Tuning a nanobody against a CUE domain-containing protein

The starting design was a 118-residue nanobody, modelled against a CUE domain-containing protein from Adineta steineri, possibly just one domain of it. All structures, and all verdicts on whether a change strengthened, weakened or preserved binding, were computed rather than measured.

Target sequence: MSTNEQQQNTEQLNMLKERFPHINENKLTRVLQRHDGDFDKVCARLNQREARCNKWESLETRFGPAITTLQQENPSIQSFKRFRLLKIMERFEGDLEKVNEFLQKS

Starting nanobody: QVQLVESGGGLVRPGGSLRLSCAASGSLDSFAFMGWYRQAPGKQRELVARITNFGRKRYADSVKGRFTISRDNAKNAVYLQMNSLKPEDTAVYYCNAIHYKDFDKGYWGQGTQVTVSS

Predicted structure:
Amino acid sequence: MSTNEQQQNTEQLNMLKERFPHINENKLTRVLQRHDGDFDKVCARLNQREARCNKWESLETRFGPAITTLQQENPSIQSFKRFRLLKIMERFEGDLEKVNEFLQKS
Amino acid sequence: QVQLVESGGGLVRPGGSLRLSCAASGSLDSFAFMGWYRQAPGKQRELVARITNFGRKRYADSVKGRFTISRDNAKNAVYLQMNSLKPEDTAVYYCNAIHYKDFDKGYWGQGTQVTVSS
């Protein structure tokens, strides 16, 4: 392995560690290797993960208690996936009557 | 399959401190969130603190400034440092983790009792 390749690999890993400080270094190394050192593709994939996490946390904060109550009161919707219910709540802006009508017709 | 095991609970006087630990049997890389919830007798389980894979922390208002959540990826562990404890903090504390690929695929520990009493 040439000195230039070693420097490039080390620089890319260090940049990934700075951007994603809580992802295990061995995981960052494996993801970088899996994508043939394509730094931009790795960043895009990891950023997509972060965006999904931020979305879930936002929805859970806003609608989580209402979803919990709705499922406790309506056994027919207890089998629905929670993240899907959170997105449905967002779609109808928290209007429980509209959400209930939508889920009953599903 | 991931297992979460809490430790560090106990009896402490008001104003005291405890540190809870949550050890995971699997890789933390699979989790979008790890955190702590608590449940007092007769109450619903409530969020205490949560940490994201990218280090963002969130706290319940009632513990803000007194509790600190942290994550050690090398040890596959999450910690809750609890300072200035009050009788109102008495509860069973549960570790929780939410999976990246399926946010409905979450894991709970068995809980550890924290009792703050004279």

Numbering is sequential along each chain, with no antibody scheme. The nanobody sat mainly on the target helix carrying Arg49, Cys53, Trp56 and Glu57. Its Phe33 (CDR1), Ile98 and Phe103 (CDR3) gathered around the target's Trp56, while Arg50, Arg56 and Arg58 (CDR2) formed salt bridges with the target's Glu57. Each round made substitutions in the nanobody's parent sequence, meaning the best design so far.

Round 1 combined Arg50Phe and Tyr100Gly. Arg50 had met the target's Trp56 and Glu57, and Tyr100 its Arg49. Judged against the parent sequence, the pair greatly diminished predicted binding. No reliable pose emerged. Losing either a salt bridge or an aromatic contact could have been responsible.

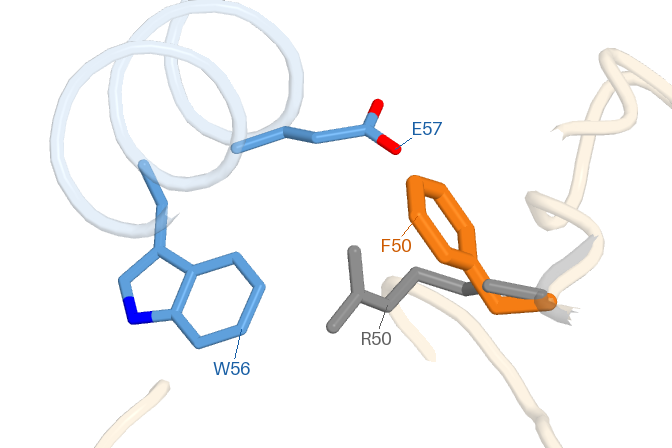
Arg50Phe laid onto the parent pose near target Trp56 and Glu57, with the old side chain gray, the new one orange and target residues blue. The close-ups each come from a single predicted structure, whose polar contacts are dashed; some don't hold up in repeat predictions, and the text doesn't count them.

Round 2 paired Asp29Tyr with Phe54Lys. Asp29 had rested on the target's Lys27, and Phe54, in CDR2, on its Ile23 and Glu50. This variant was predicted to underperform the parent badly and could not be placed with confidence. Lysine may have been a poor partner for greasy isoleucine, though the tyrosine could also have hurt.

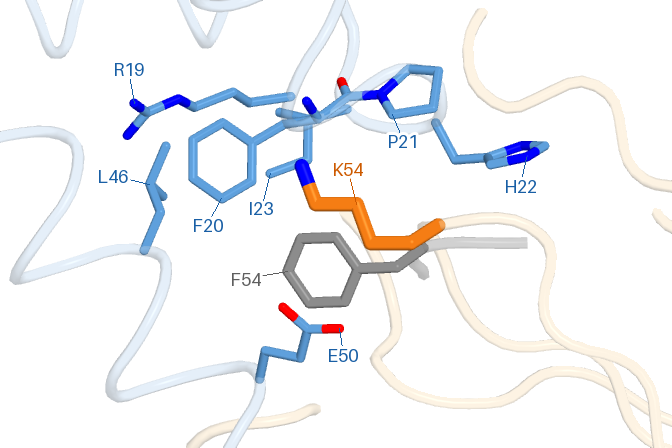
Phe54Lys laid onto the parent pose near target Phe20, Ile23 and Glu50.

Round 3 brought Thr52Pro and Tyr100Lys, replacing residues that grazed the target's Glu57 and leaned on its Arg49, respectively. Per the model, binding moved sharply downward. The pose was uncertain, but proline may have distorted CDR2, and lysine would have brought positive charge toward an arginine.

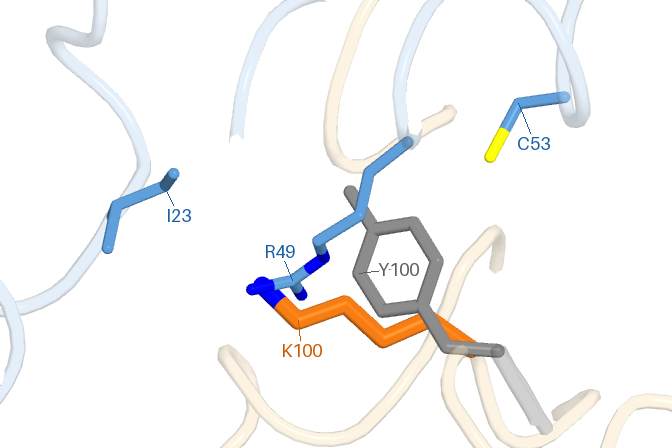
Tyr100Lys laid onto the parent pose near target Arg49 and Cys53.

Round 4 tried Gly55Thr with Arg56Glu. Gly55 had brushed the target's His22, while Arg56 bonded to its Asn54 and Glu57. This form was predicted to grip less tightly, and its placement was doubtful. Glutamate may have repelled the target's Glu57, or the loop may have needed glycine's backbone freedom.

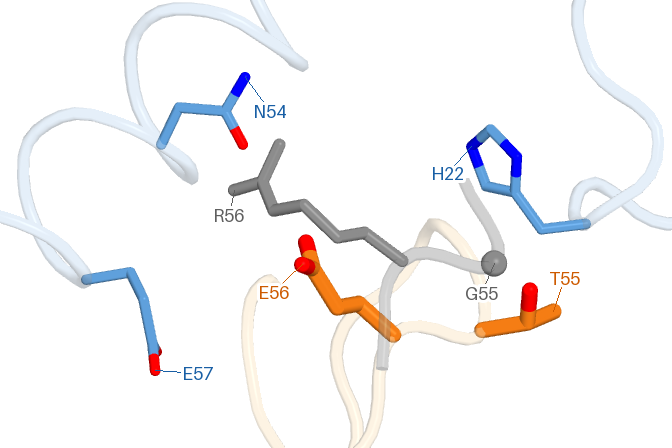
Arg56Glu and Gly55Thr with target His22, Asn54 and Glu57.

Round 5 introduced Arg58Gln and Phe103Tyr. Arg58 had engaged the target's Glu57 and Thr61, and Phe103 had nestled among its Arg52, Cys53, Trp56 and Phe83. Against the parent, the pair conferred much weaker predicted binding. With no dependable pose, a lost charge and a hydroxyl in a largely nonpolar site both remained suspects.

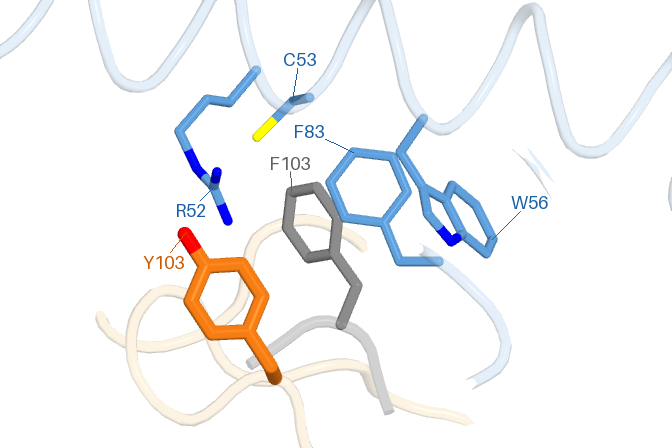
Phe103Tyr laid onto the parent pose among target Arg52, Cys53, Trp56 and Phe83.

Round 6 changed CDR3 with Tyr100Trp and Gly106Pro. Tyr100 had lain against the target's Arg49, and Gly106 had no lasting contact. The variant outperformed the parent in predicted binding and replaced it. Trp100 reached the target's Cys53 as well as Arg49, while Pro106 stayed clear. Elsewhere, the nanobody's Asn53 gained a hydrogen bond and its Arg58 lost a salt bridge. The larger ring probably covered more helix, and proline may have steadied the loop, but their contributions were not separated.

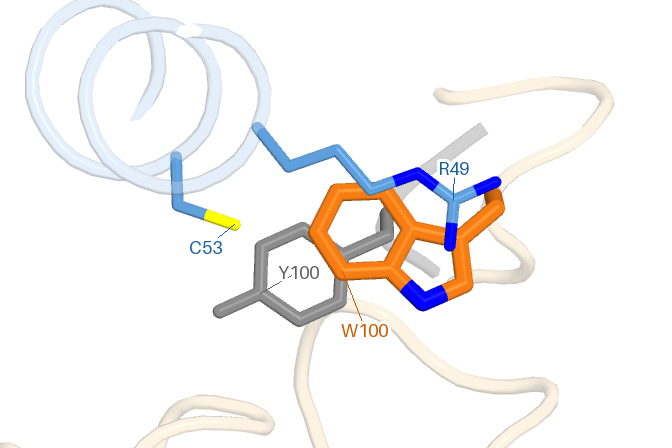
Tyr100Trp with target Arg49 and Cys53.

Round 7 combined Asn53Ala and Lys105Glu. Asn53 had hydrogen-bonded to the target's Lys27, whereas Lys105 had no steady partner. Modelled binding moved upward, and both substitutions were kept. Ala53 only skimmed the target's His22 and Ile23, Glu105 formed a salt bridge with its Lys81, and the nanobody's Phe54 reached the target's Phe20. The charge reversal plausibly suited this basic target loop, though alanine may also have let CDR2 settle closer.

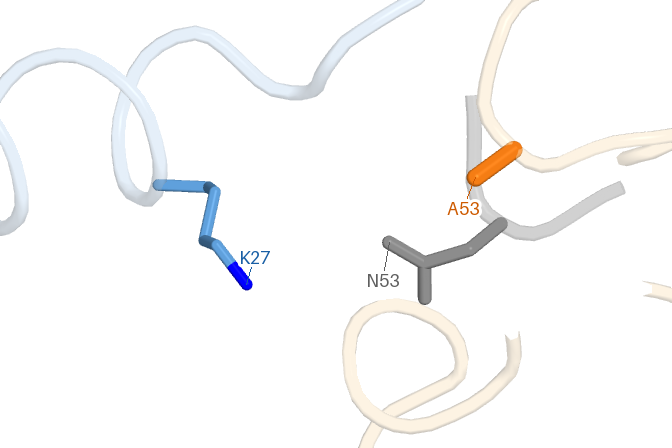
Asn53Ala with target Lys27.

Round 8 tested Phe33Tyr and Phe54Gly. Phe33 had sat on the target's Cys53 and Trp56, and Phe54 now lay among its Phe20, Ile23, Leu46, Arg49 and Glu50. The expected grip was far looser, with no trustworthy pose. Glycine would have emptied that hydrophobic niche, although the hydroxyl at position 33 may have shared the blame.

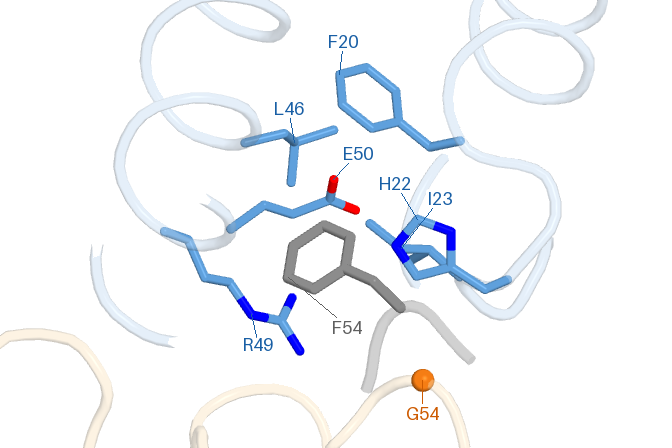
Phe54Gly with target Phe20, Ile23, Leu46, Arg49 and Glu50.

Round 9 made Phe54Tyr, in the same niche, and Arg58Phe, where arginine had touched the target's Glu57 and hydrogen-bonded to its Thr61. Judged against the parent, predicted binding was greatly reduced. The placement was unresolved. Burying a hydroxyl can be costly, and phenylalanine could not have supplied arginine's hydrogen bond.

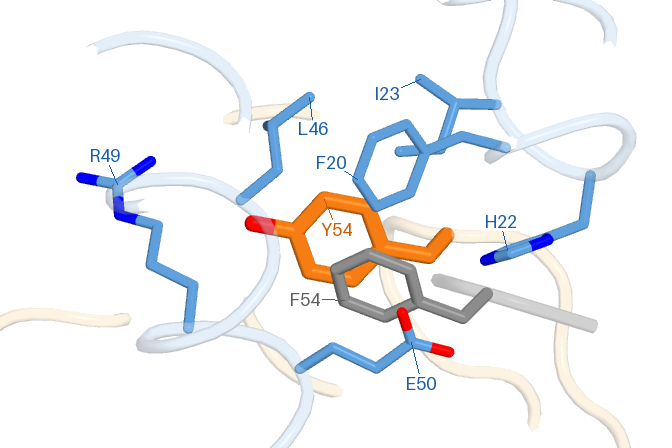
Phe54Tyr with target Phe20, Ile23, Leu46, Arg49 and Glu50.

Round 10 paired Asp29Ser with Phe103Leu. Asp29 had contacted the target's Lys27 and formed a salt bridge with its Arg30, while Phe103 touched its Arg52, Trp56 and Phe83. This nanobody fell far short of the parent in predicted binding. Ser29 scarcely reached its former partners, Leu103 retained only Phe83, and the Trp100 backbone lost a hydrogen bond to the target's Arg52. Both smaller side chains apparently gave up useful contact.

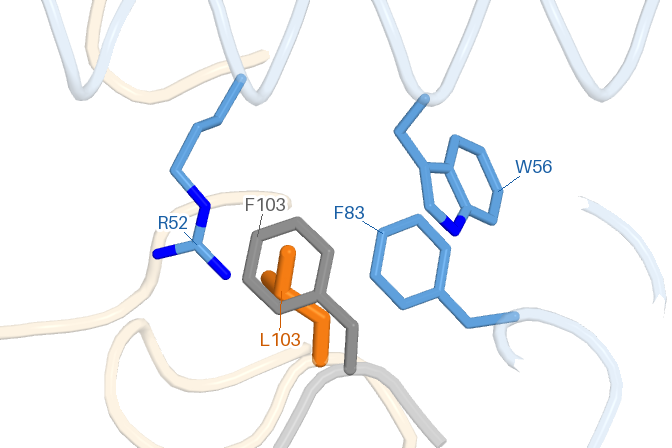
Phe103Leu with target Arg52, Trp56 and Phe83.

Round 11 made Asp104Pro alone. Asp104, in CDR3, had rested on the target's Lys81 and Phe83 and hydrogen-bonded to the latter's backbone. Per the model, binding moved strongly upward, and this became the parent sequence. Pro104 lay against the target's Gln78, Ser79 and Phe80, and its backbone hydrogen-bonded to the target's Gln71 and Arg82. Contacts shifted elsewhere too, with the nanobody's Ala32 reaching the target's Trp56 and its Phe33 trading the target's Cys53 for Glu60. Proline restricts backbone rotation, so it probably favored a loop shape that fitted this surface.

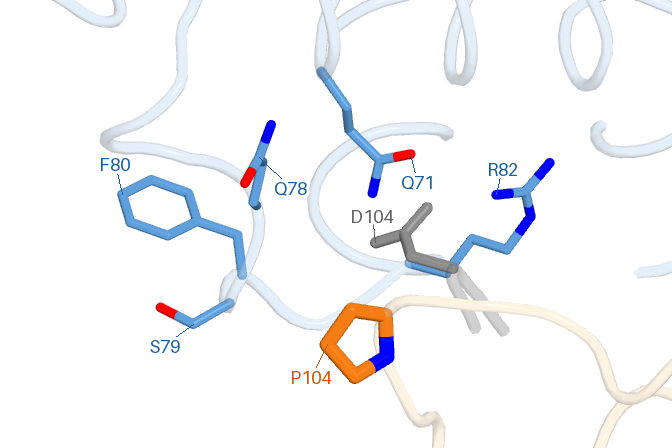
Asp104Pro, with the old binder laid onto the new pose, near target Gln71, Gln78, Ser79, Phe80 and Arg82.

Round 12 tried Asp29Glu and Phe33Tyr. Asp29 now only grazed the target's Asn24 and Lys27, while Phe33 covered its Trp56, Glu57 and Glu60. This form was predicted to hold on much less tightly. Yet Glu29 made a salt bridge with the target's Arg30, and Tyr33 hydrogen-bonded to its Cys53 and Glu57. The nanobody's Ala32, Thr52 and Asn73 lost contacts, suggesting that the new bonds came at the expense of the wider fit.

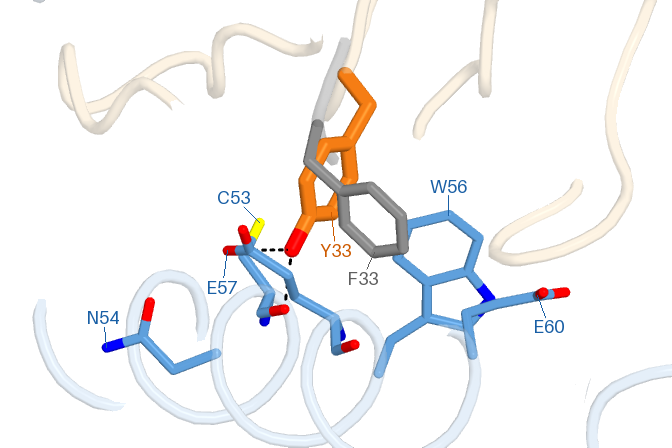
Phe33Tyr with target Cys53, Trp56, Glu57 and Glu60.

Round 13 combined Asp29Gln, at that lightly engaged position, with Ala32Tyr, where alanine had touched the target's Trp56. Relative to the parent, the pair severely diminished predicted binding. Gln29 merely brushed the target's Asn24. Tyr32 met its Cys53 and Trp56, but the nanobody's Ile98, Trp100 and Asp102 lost contacts with those residues, perhaps crowded out by the ring.

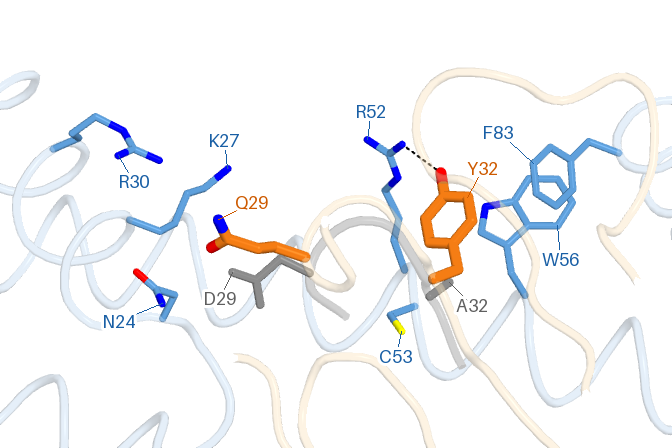
Ala32Tyr and Asp29Gln with target Asn24, Lys27, Cys53 and Trp56.

Round 14 introduced Arg50Gly and Phe54Leu. Arg50 had bonded to the target's Glu57 and Thr61, and Phe54 had filled the niche by its Phe20 and Ile23. The variant was predicted to trail the parent by a wide margin and found no convincing pose. Glycine removed a charged anchor, and leucine, though hydrophobic, may have fitted less well than a flat ring.

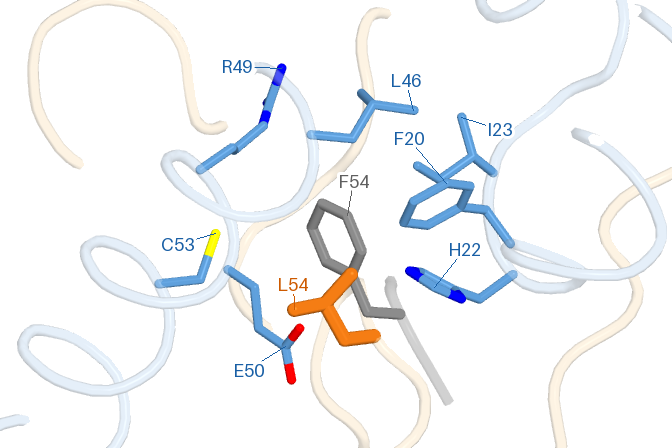
Phe54Leu with target Phe20, Ile23, Arg49, Glu50 and Cys53.

Round 15 isolated Asp29Gln, replacing the aspartate that skimmed the target's Asn24 and Lys27. Computed binding moved steeply downward. Gln29 touched the target's Ile23 and hydrogen-bonded to its Asn24 backbone, but the pose shifted, and the nanobody's Ala32, Phe33 and Arg50 lost contacts. Aspartate's slight contacts did not explain so large a drop, though it may have shaped CDR1. Tyr32 therefore need not have caused the loss in round 13.

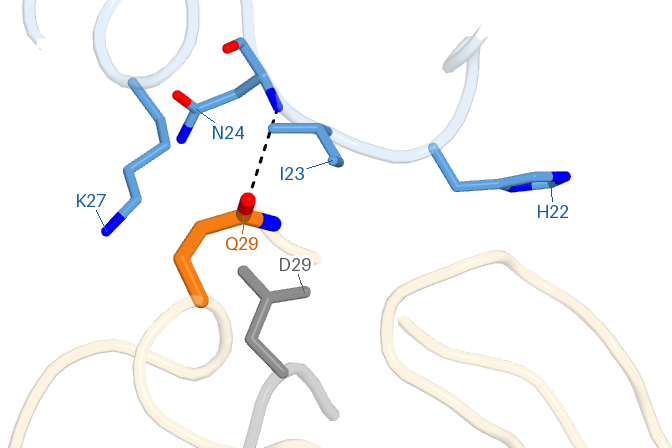
Asp29Gln with target His22, Ile23, Asn24 and Lys27.

Round 16 made Pro104Met, where proline had bonded to the target's Gln71 and Arg82 and lain along its Gln78 to Phe80. The methionine form had a weaker predicted grip. Met104 instead touched the target's Trp56, Glu60, Arg82, Phe83 and Leu86, while the nanobody's Ala32, Ile98 and Asp102 came away from Trp56. Hydrophobic reach seemed a poor exchange for proline's loop shape.

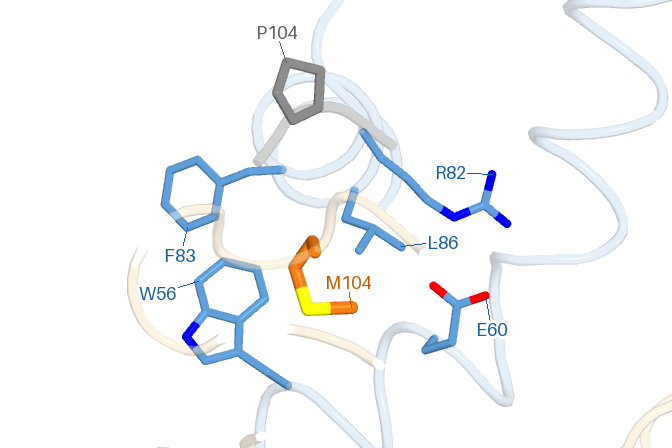
Pro104Met, with the old binder laid onto the new pose, near target Trp56, Phe83 and Leu86.

Round 17 paired Pro104Tyr, at the same site, with Pro106Ser, whose proline now rested on the target's Arg82. Judged against the parent, they lowered predicted binding. Tyr104 met the target's Trp56 and Arg82, Ser106 made no lasting contact, and the nanobody's Ala32 and Asp102 again left Trp56. Removing the prolines probably loosened CDR3.

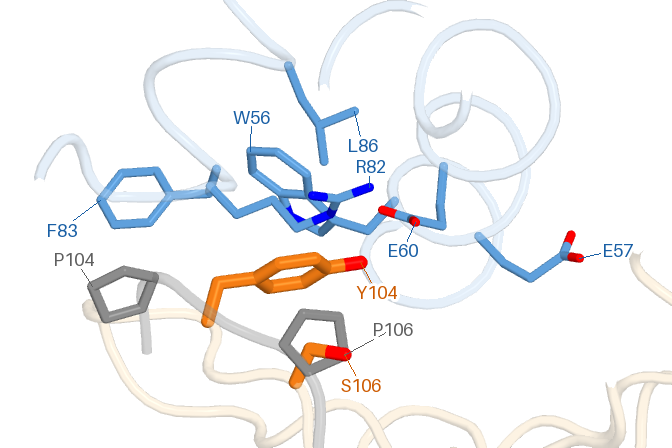
Pro104Tyr and Pro106Ser, with the old binder laid onto the new pose, near target Trp56 and Arg82.

Round 18 tested Arg56Lys. By now Arg56 made only glancing contact with the target's Asn54. The variant roughly matched the parent in predicted binding and was not carried forward. Lys56 was just as peripheral, so one positive side chain apparently served as well as the other.

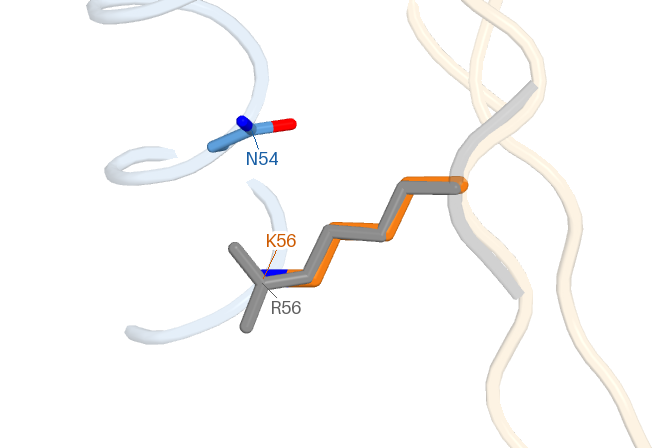
Arg56Lys with target Asn54.

Round 19 combined Gly55Pro and Phe103Gly, whose old residues only brushed the target's His22 and Arg82, respectively. Per the model, binding moved downward. Pro55 pressed against His22 and Gly103 made a backbone-to-backbone hydrogen bond with Arg82, but the nanobody's Asp102 and Pro104 lost packing against the target's Arg82 and Phe80. Stiffening CDR2 or freeing CDR3 may have disturbed the fit.

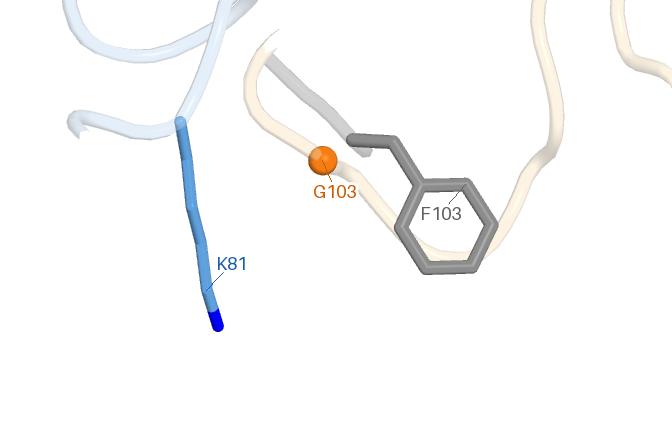
Phe103Gly with target Lys81.

The best design was the one from round 11, carrying Asn53Ala, Tyr100Trp, Asp104Pro, Lys105Glu and Gly106Pro. It had a confidently modelled interface and was predicted to bind far better than the start.

Final nanobody: QVQLVESGGGLVRPGGSLRLSCAASGSLDSFAFMGWYRQAPGKQRELVARITAFGRKRYADSVKGRFTISRDNAKNAVYLQMNSLKPEDTAVYYCNAIHWKDFPEPYWGQGTQVTVSS

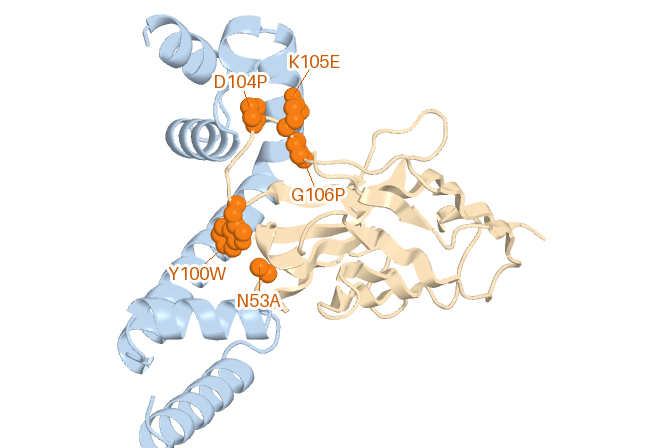
The whole final complex, with the target pale blue, the binder pale orange and side chains that differ from the start as orange spheres.

The predictions favor a binder that surrounds the target's Trp56, here with Ala32, Phe33, Ile98 and Asp102. They favor arginines at binder positions 50 and 58 for the target's Glu57 and Thr61, phenylalanine at 54 for its Phe20 and Ile23 niche, and a broad aromatic ring at 100 over its Arg49 and Cys53. These preferences came from paired substitutions and remain tentative. The clearest evidence was for proline at binder position 104, which lay along the target's Gln78 to Phe80 while neighboring Asp102 and Pro106 engaged its Arg82.

The predictions argue against replacing the binder's Asp29 or putting bulk at 104 and, less certainly, against adding hydroxyls to its interface phenylalanines, shrinking Phe103 or changing Gly55. Position 56 accepted either arginine or lysine. Above all, they disfavor new local contacts that cost the established packing around the target's Trp56.